# Editing a minibinder against a SET domain-containing protein

The target is a SET domain-containing protein from Clupeocephala.

Target sequence: MEMSATRPQRAKRNAKQDAAYYCSLGKDKEGFEAKYIDSFKGRGVFSCRPFEKGDFLFEYRGEVITKKEQENRERIYHNALKVFMFDFQFNGQQLCVDAAREDGSLGRLVNDDEVNPNSKIKVTRVDGRPHLCLFAIKDIGSGEEITYNYGNSDWPWRSKVVI

Starting binder: MSEEEKKELAEKLKKFIEELRKAREKGEEVEEPPMPKELLVLAYLTVDNGIELTDEEIEKVIKAMAKDEPEPADSPMNIVFAIIEKKKKEKQ

All structures and outcomes here are computed predictions, not laboratory measurements.

## F81R

The starting design is the first baseline. Its F81, in helix 4, rests against target Y77, L81, A100 and R101. What does F81R do to affinity?

Prediction: It reduces modelled affinity sharply. Arginine gives up the ring's contacts and puts a positive charge beside target R101, which loses its salt bridge to binder E85. Lost packing and repulsion probably both contribute.

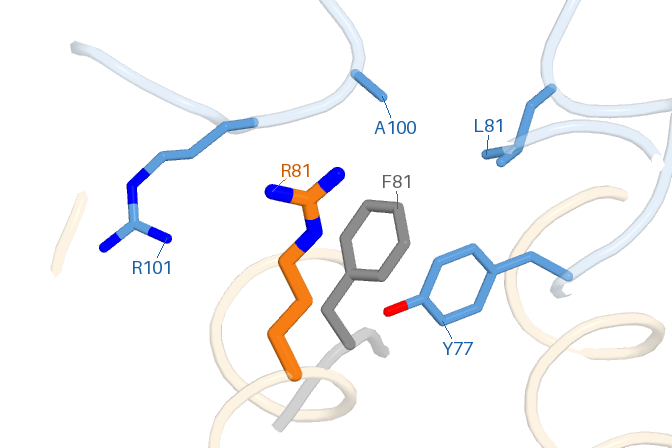
F81R is shown with the old side chain gray, the new one orange, and target Y77, L81, A100 and R101 blue. These views use one predicted model apiece and draw its polar contacts as dashes; the text follows the consensus of the predictions, so the two can differ.

## M77K

Binder M77, in helix 4, lies against target F84. Does the M77K candidate bind more tightly than the baseline?

Prediction: No, it is expected to bind far less tightly. The candidate cannot be placed reliably on the target. A charged lysine is probably a poor substitute for oily methionine beside an aromatic ring.

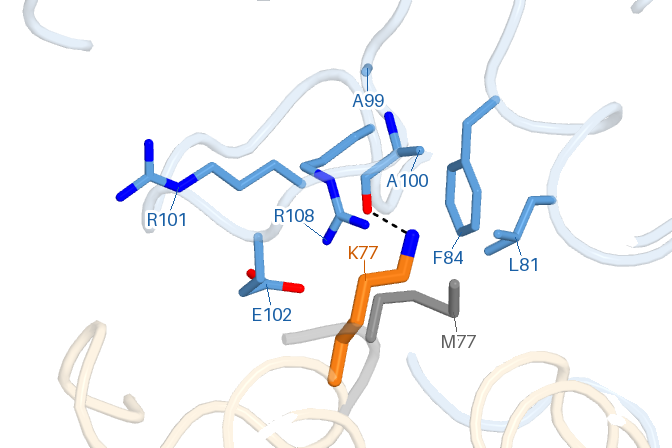
M77K is shown among target residues including L81, F84, E102 and R108.

## V41A

Binder V41, in helix 2, contacts target A80. Would V41A be worth keeping?

Prediction: Yes, computed binding improves, and V41A enters the baseline. Alanine only grazes target A80, L81 and F84. Binder L45 gains contact with target A80, while target H78 loses its packing with binder Y44 and L45 and its hydrogen bond to D48. The smaller side chain may let helix 2 settle more comfortably.

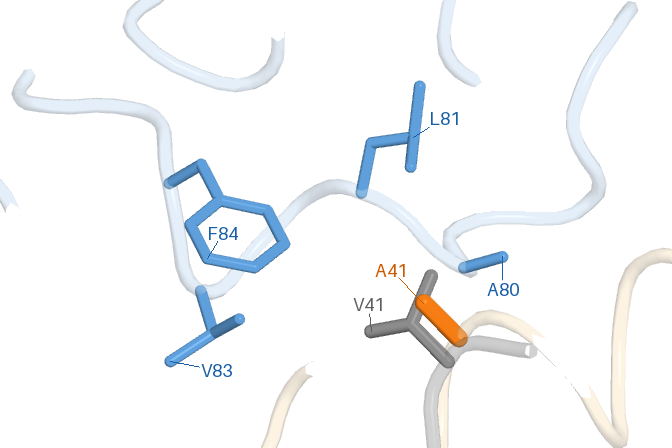
V41A appears beside target A80, L81, V83 and F84.

## L45Y

Binder L45, in helix 2, now sits against target Y77 and A80. How does binding shift, if at all, with L45Y?

Prediction: Modelled binding shifts steeply downward. Tyrosine meets target Y77, H78 and L81 but leaves A80. Binder K37 gains a hydrogen bond to target N111, and binder M77 loses target F84. The bulky ring seems to disturb the fit beyond its own site.

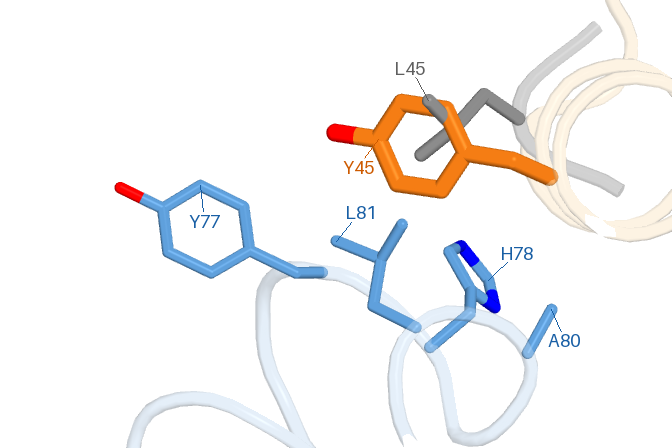
L45Y appears with target Y77, H78, A80 and L81.

## P36E

Binder loop residue P36 nestles against the target loop of S39, F40, K41 and G42. Would P36E make the binder better?

Prediction: Probably not; it looks much worse. No dependable bound arrangement emerges. Replacing a compact, rigid ring with a flexible, charged side chain may spoil the match between the loops.

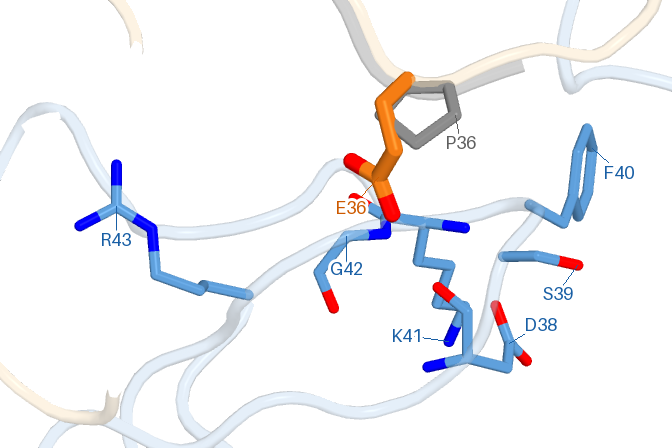
P36E is laid onto the earlier design's pose, beside target D38 through R43.

## P76S

Binder P76, in helix 4, leans on target R43. How should the P76S candidate rank against the baseline?

Prediction: Far below it in expected binding. Its position on the target is too uncertain to assign contacts. Proline may supply both a nonpolar surface and a backbone restraint that serine lacks.

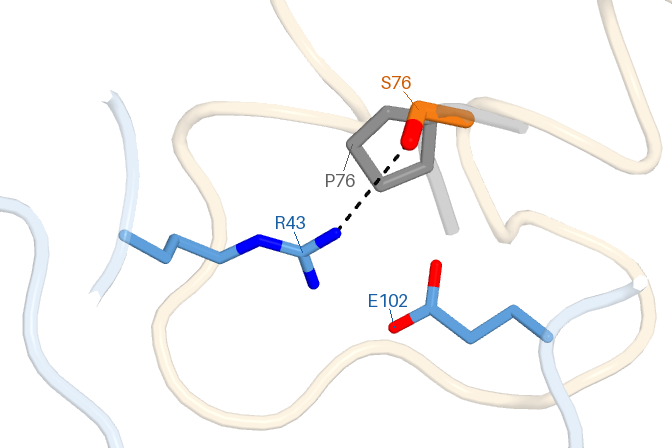
P76S is shown near target R43 and E102.

## E32P

Binder E32, in a loop, touches target P156. What does E32P do to affinity?

Prediction: It raises predicted affinity, and E32P joins V41A in the baseline. Proline makes no consistent target contact in this candidate, so contacts do not explain the gain. It may stiffen the loop in a useful shape.

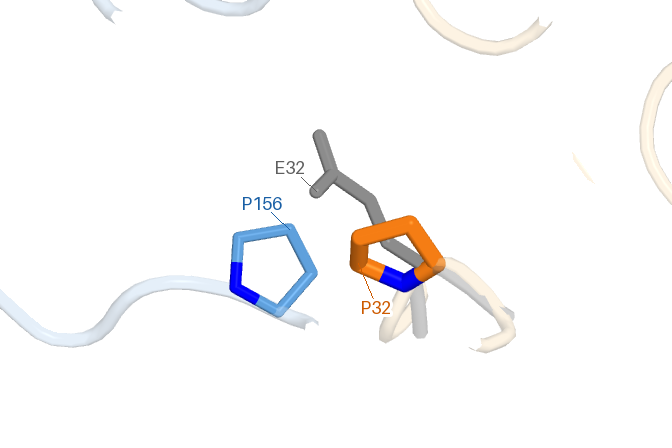
E32P is shown with target P156.

## M65L

Binder M65, in helix 3, just brushes target Y36 and R43. Does the M65L candidate bind more tightly than the baseline?

Prediction: No, it is expected to bind about as tightly, so M65 stays. Leucine makes the same glancing contacts, suggesting that either nonpolar residue will serve. The salt bridge from binder E85 to target R101 disappears without evident cost.

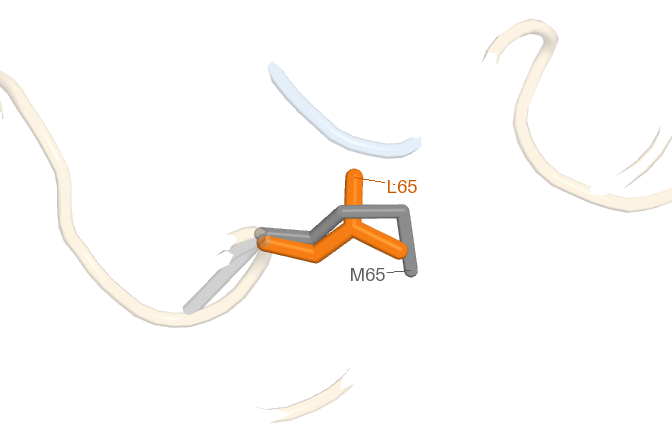
M65L is shown with no target residue close enough to draw.

## Y44F

Binder Y44, in helix 2, rests on target A80. Would Y44F be worth keeping?

Prediction: Not especially; computed binding barely changes, and Y44 stays. Phenylalanine keeps the contact with target A80, which suggests that the hydroxyl adds little.

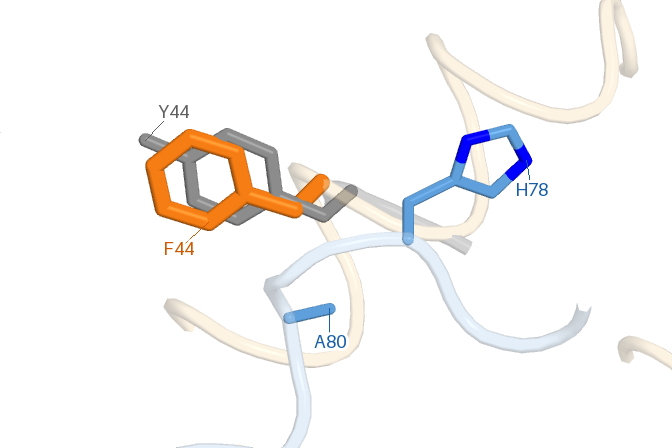
Y44F appears beside target H78 and A80.

## S75R

Binder loop residue S75 contacts target E102. How does binding shift, if at all, with S75R?

Prediction: Modelled binding shifts upward, making V41A+E32P+S75R the baseline. Arginine hydrogen-bonds to the backbone of target E102 and D103 and lies along E102 and G104. Its reach, hydrogen-bond donors and positive charge plausibly suit this acidic loop. Elsewhere, binder K37 gains a hydrogen bond to target Y150, binder P36 loses target F40, and binder D68 loses target K35 and Y36.

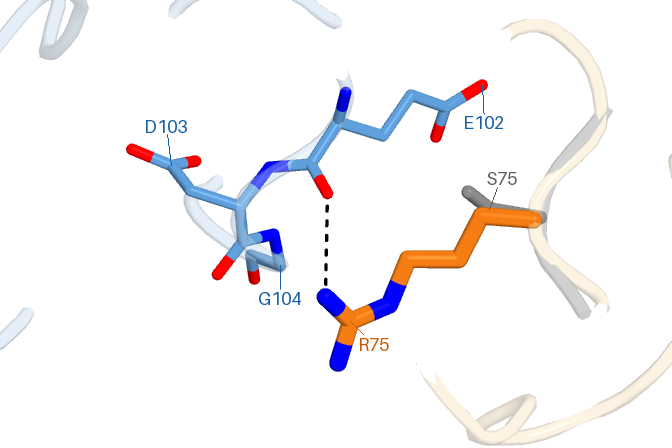
S75R is shown with target E102, D103 and G104.

## D68E

Binder D68, in a loop, now has no lasting contact with the target. Would D68E make the binder better?

Prediction: Probably not; it looks about the same, and D68 stays. Glutamate keeps the charge and, although longer, finds no steady partner either, which may be why little changes.

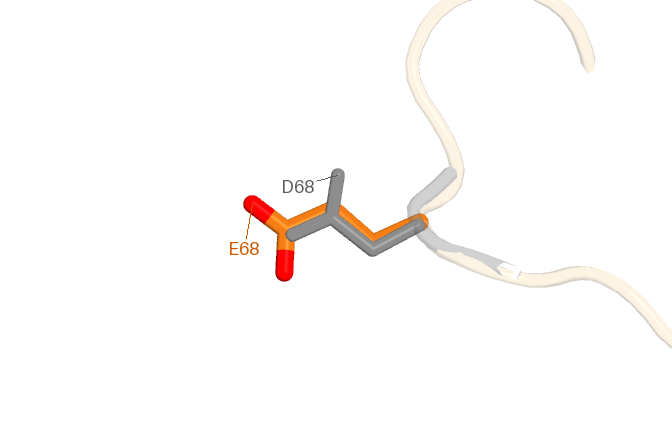
D68E is shown with no target residue near enough to draw.

## E38K

Binder E38, in helix 2, forms a salt bridge with target R43 but also lies near the like-charged target E102. How should the E38K candidate rank against the baseline?

Prediction: Far below it in expected binding. The candidate finds no convincing placement. Reversing the charge probably turns attraction to target R43 into repulsion, outweighing any relief near E102.

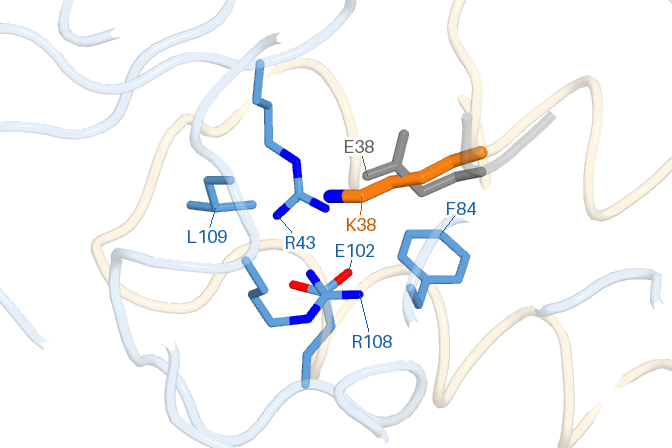
E38K is laid onto the earlier design's pose, near target R43, F84, E102, R108 and L109.

## E5Y

Binder E5, in helix 1, lies against target Y36 and hydrogen-bonds to it and to the backbone of target S39. What does E5Y do to affinity?

Prediction: It greatly reduces predicted affinity. Tyrosine holds no steady contact, probably because it cannot reproduce the carboxylate's hydrogen bonds. Packing is also lost between binder R75 and target G104, and between binder N78 and target E102.

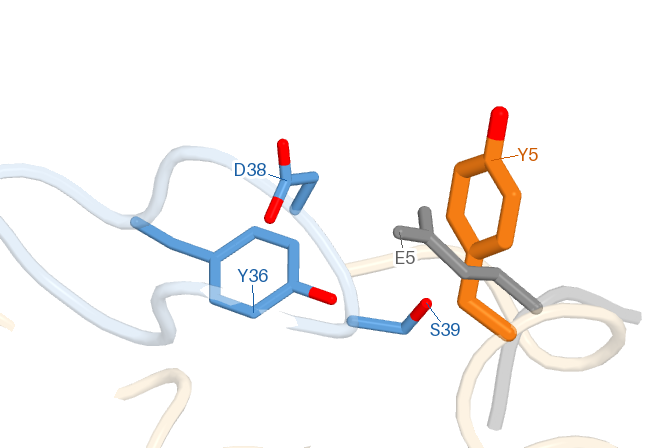
E5Y appears with target Y36, D38 and S39.

## P36I

Binder loop residue P36 now touches target S39, K41 and G42. Does the P36I candidate bind more tightly than the baseline?

Prediction: No, it is expected to bind less tightly. Isoleucine trades target K41 for F40, and binder D68 regains target K35 and Y36. However, binder K37 loses its hydrogen bond to target Y150, and binder R75 loses target G104. Together with P36E, this suggests that proline's shape matters beyond its nonpolar character.

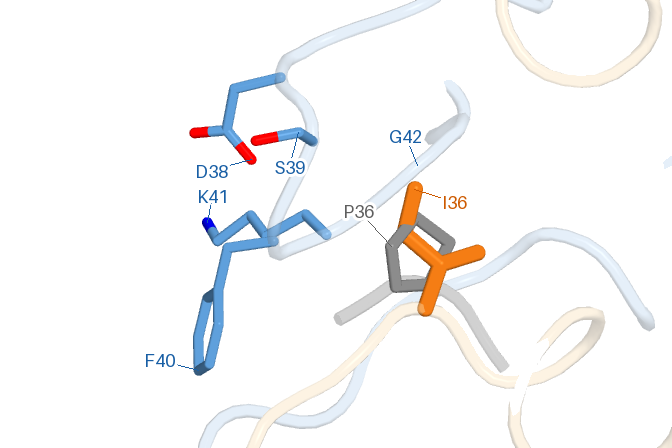
P36I is shown beside target D38 through G42.

## R75K

Binder loop residue R75 contacts target E102 and G104 and hydrogen-bonds to the backbone of E102 and D103. Would R75K be worth keeping?

Prediction: No, computed binding declines. Lysine keeps the charge and the packing but loses the backbone hydrogen bonds. Arginine's advantage over both lysine and serine therefore probably comes from its branched, hydrogen-bonding tip.

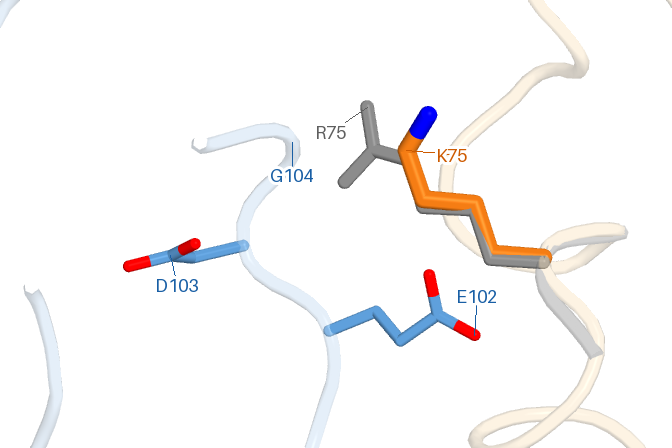
R75K appears beside target E102, D103 and G104.

## F81W

Binder F81, in helix 4, still sits among target Y77, L81, A100 and R101. How does binding shift, if at all, with F81W?

Prediction: Modelled binding shifts downward. Tryptophan still meets target Y77, L81 and R101, but a backbone hydrogen bond replaces the packing with A100. The loss is milder than with arginine, suggesting a preference for an aromatic ring of phenylalanine's size.

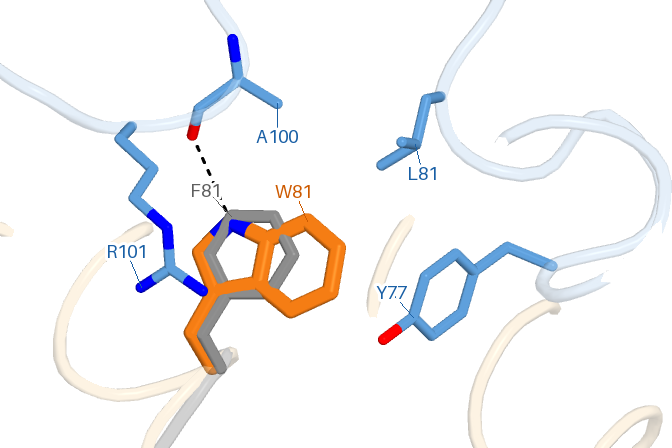
F81W is shown among target Y77, L81, A100 and R101.

## K12Y

Binder K12, in helix 1, skims target F40. Would K12Y make the binder better?

Prediction: Probably not; it looks worse. Tyrosine makes no consistent contact with target F40 or any other target residue. Losing so faint a contact does not readily explain the decline.

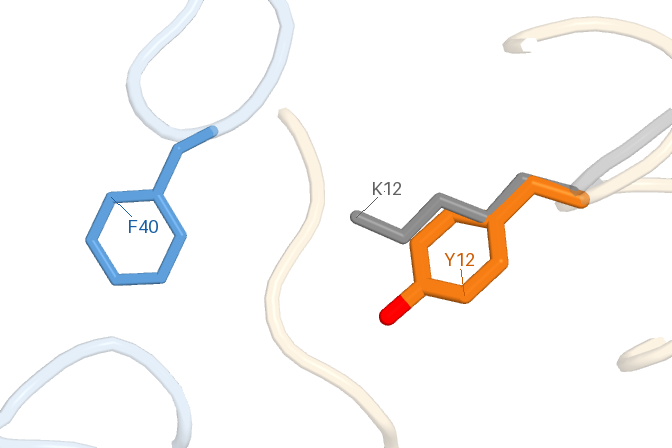
K12Y is shown with target F40.

## E59L

Binder E59, in helix 3, has no regular partner on the target. How should the E59L candidate rank against the baseline?

Prediction: About level in expected binding, so E59 stays. Leucine has no steady partner either, suggesting that this position lies outside the interface. Binder E31 gains contact with target K160 without evident benefit.

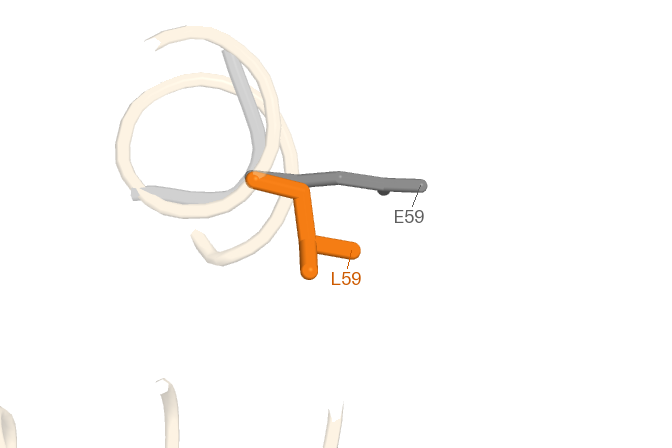
E59L is shown with no target residue close enough to include.

## The final design and what the predictions favor

The best design carries E32P+V41A+S75R. It is predicted to bind far better than the start, with a confidently modelled interface.

Final binder: MSEEEKKELAEKLKKFIEELRKAREKGEEVEPPPMPKELLALAYLTVDNGIELTDEEIEKVIKAMAKDEPEPADRPMNIVFAIIEKKKKEKQ

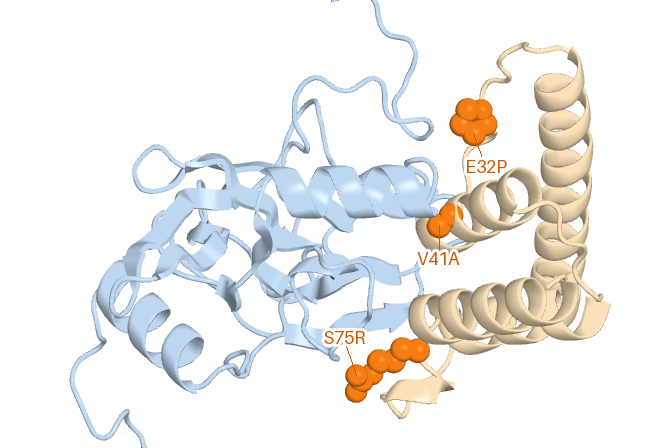
The whole final complex shows the target in pale blue, the binder in pale orange, and the side chains changed by E32P+V41A+S75R as orange spheres.

The predictions favor nonpolar side chains of closely matched size: binder F81 among target Y77, L81, A100 and R101, binder M77 on target F84, and binder L45 on target Y77 and A80, with a small alanine at binder position 41. They also favor proline at binder positions 32, 36 and 76, near target P156, the S39–G42 loop and R43 respectively.

Among polar contacts, they favor binder E38 paired with target R43, binder E5 hydrogen-bonded to target Y36 and S39, and binder R75 reaching the backbone of target E102 and D103. Binder positions 44, 59, 65 and 68 tolerate the edits tried.

In the binder, the predictions argue against adding charge at 36, 77 or 81, reversing it at 38, enlarging the side chains at 45 or 81, placing tyrosine at 5 or 12, and treating lysine as a stand-in for arginine at 75.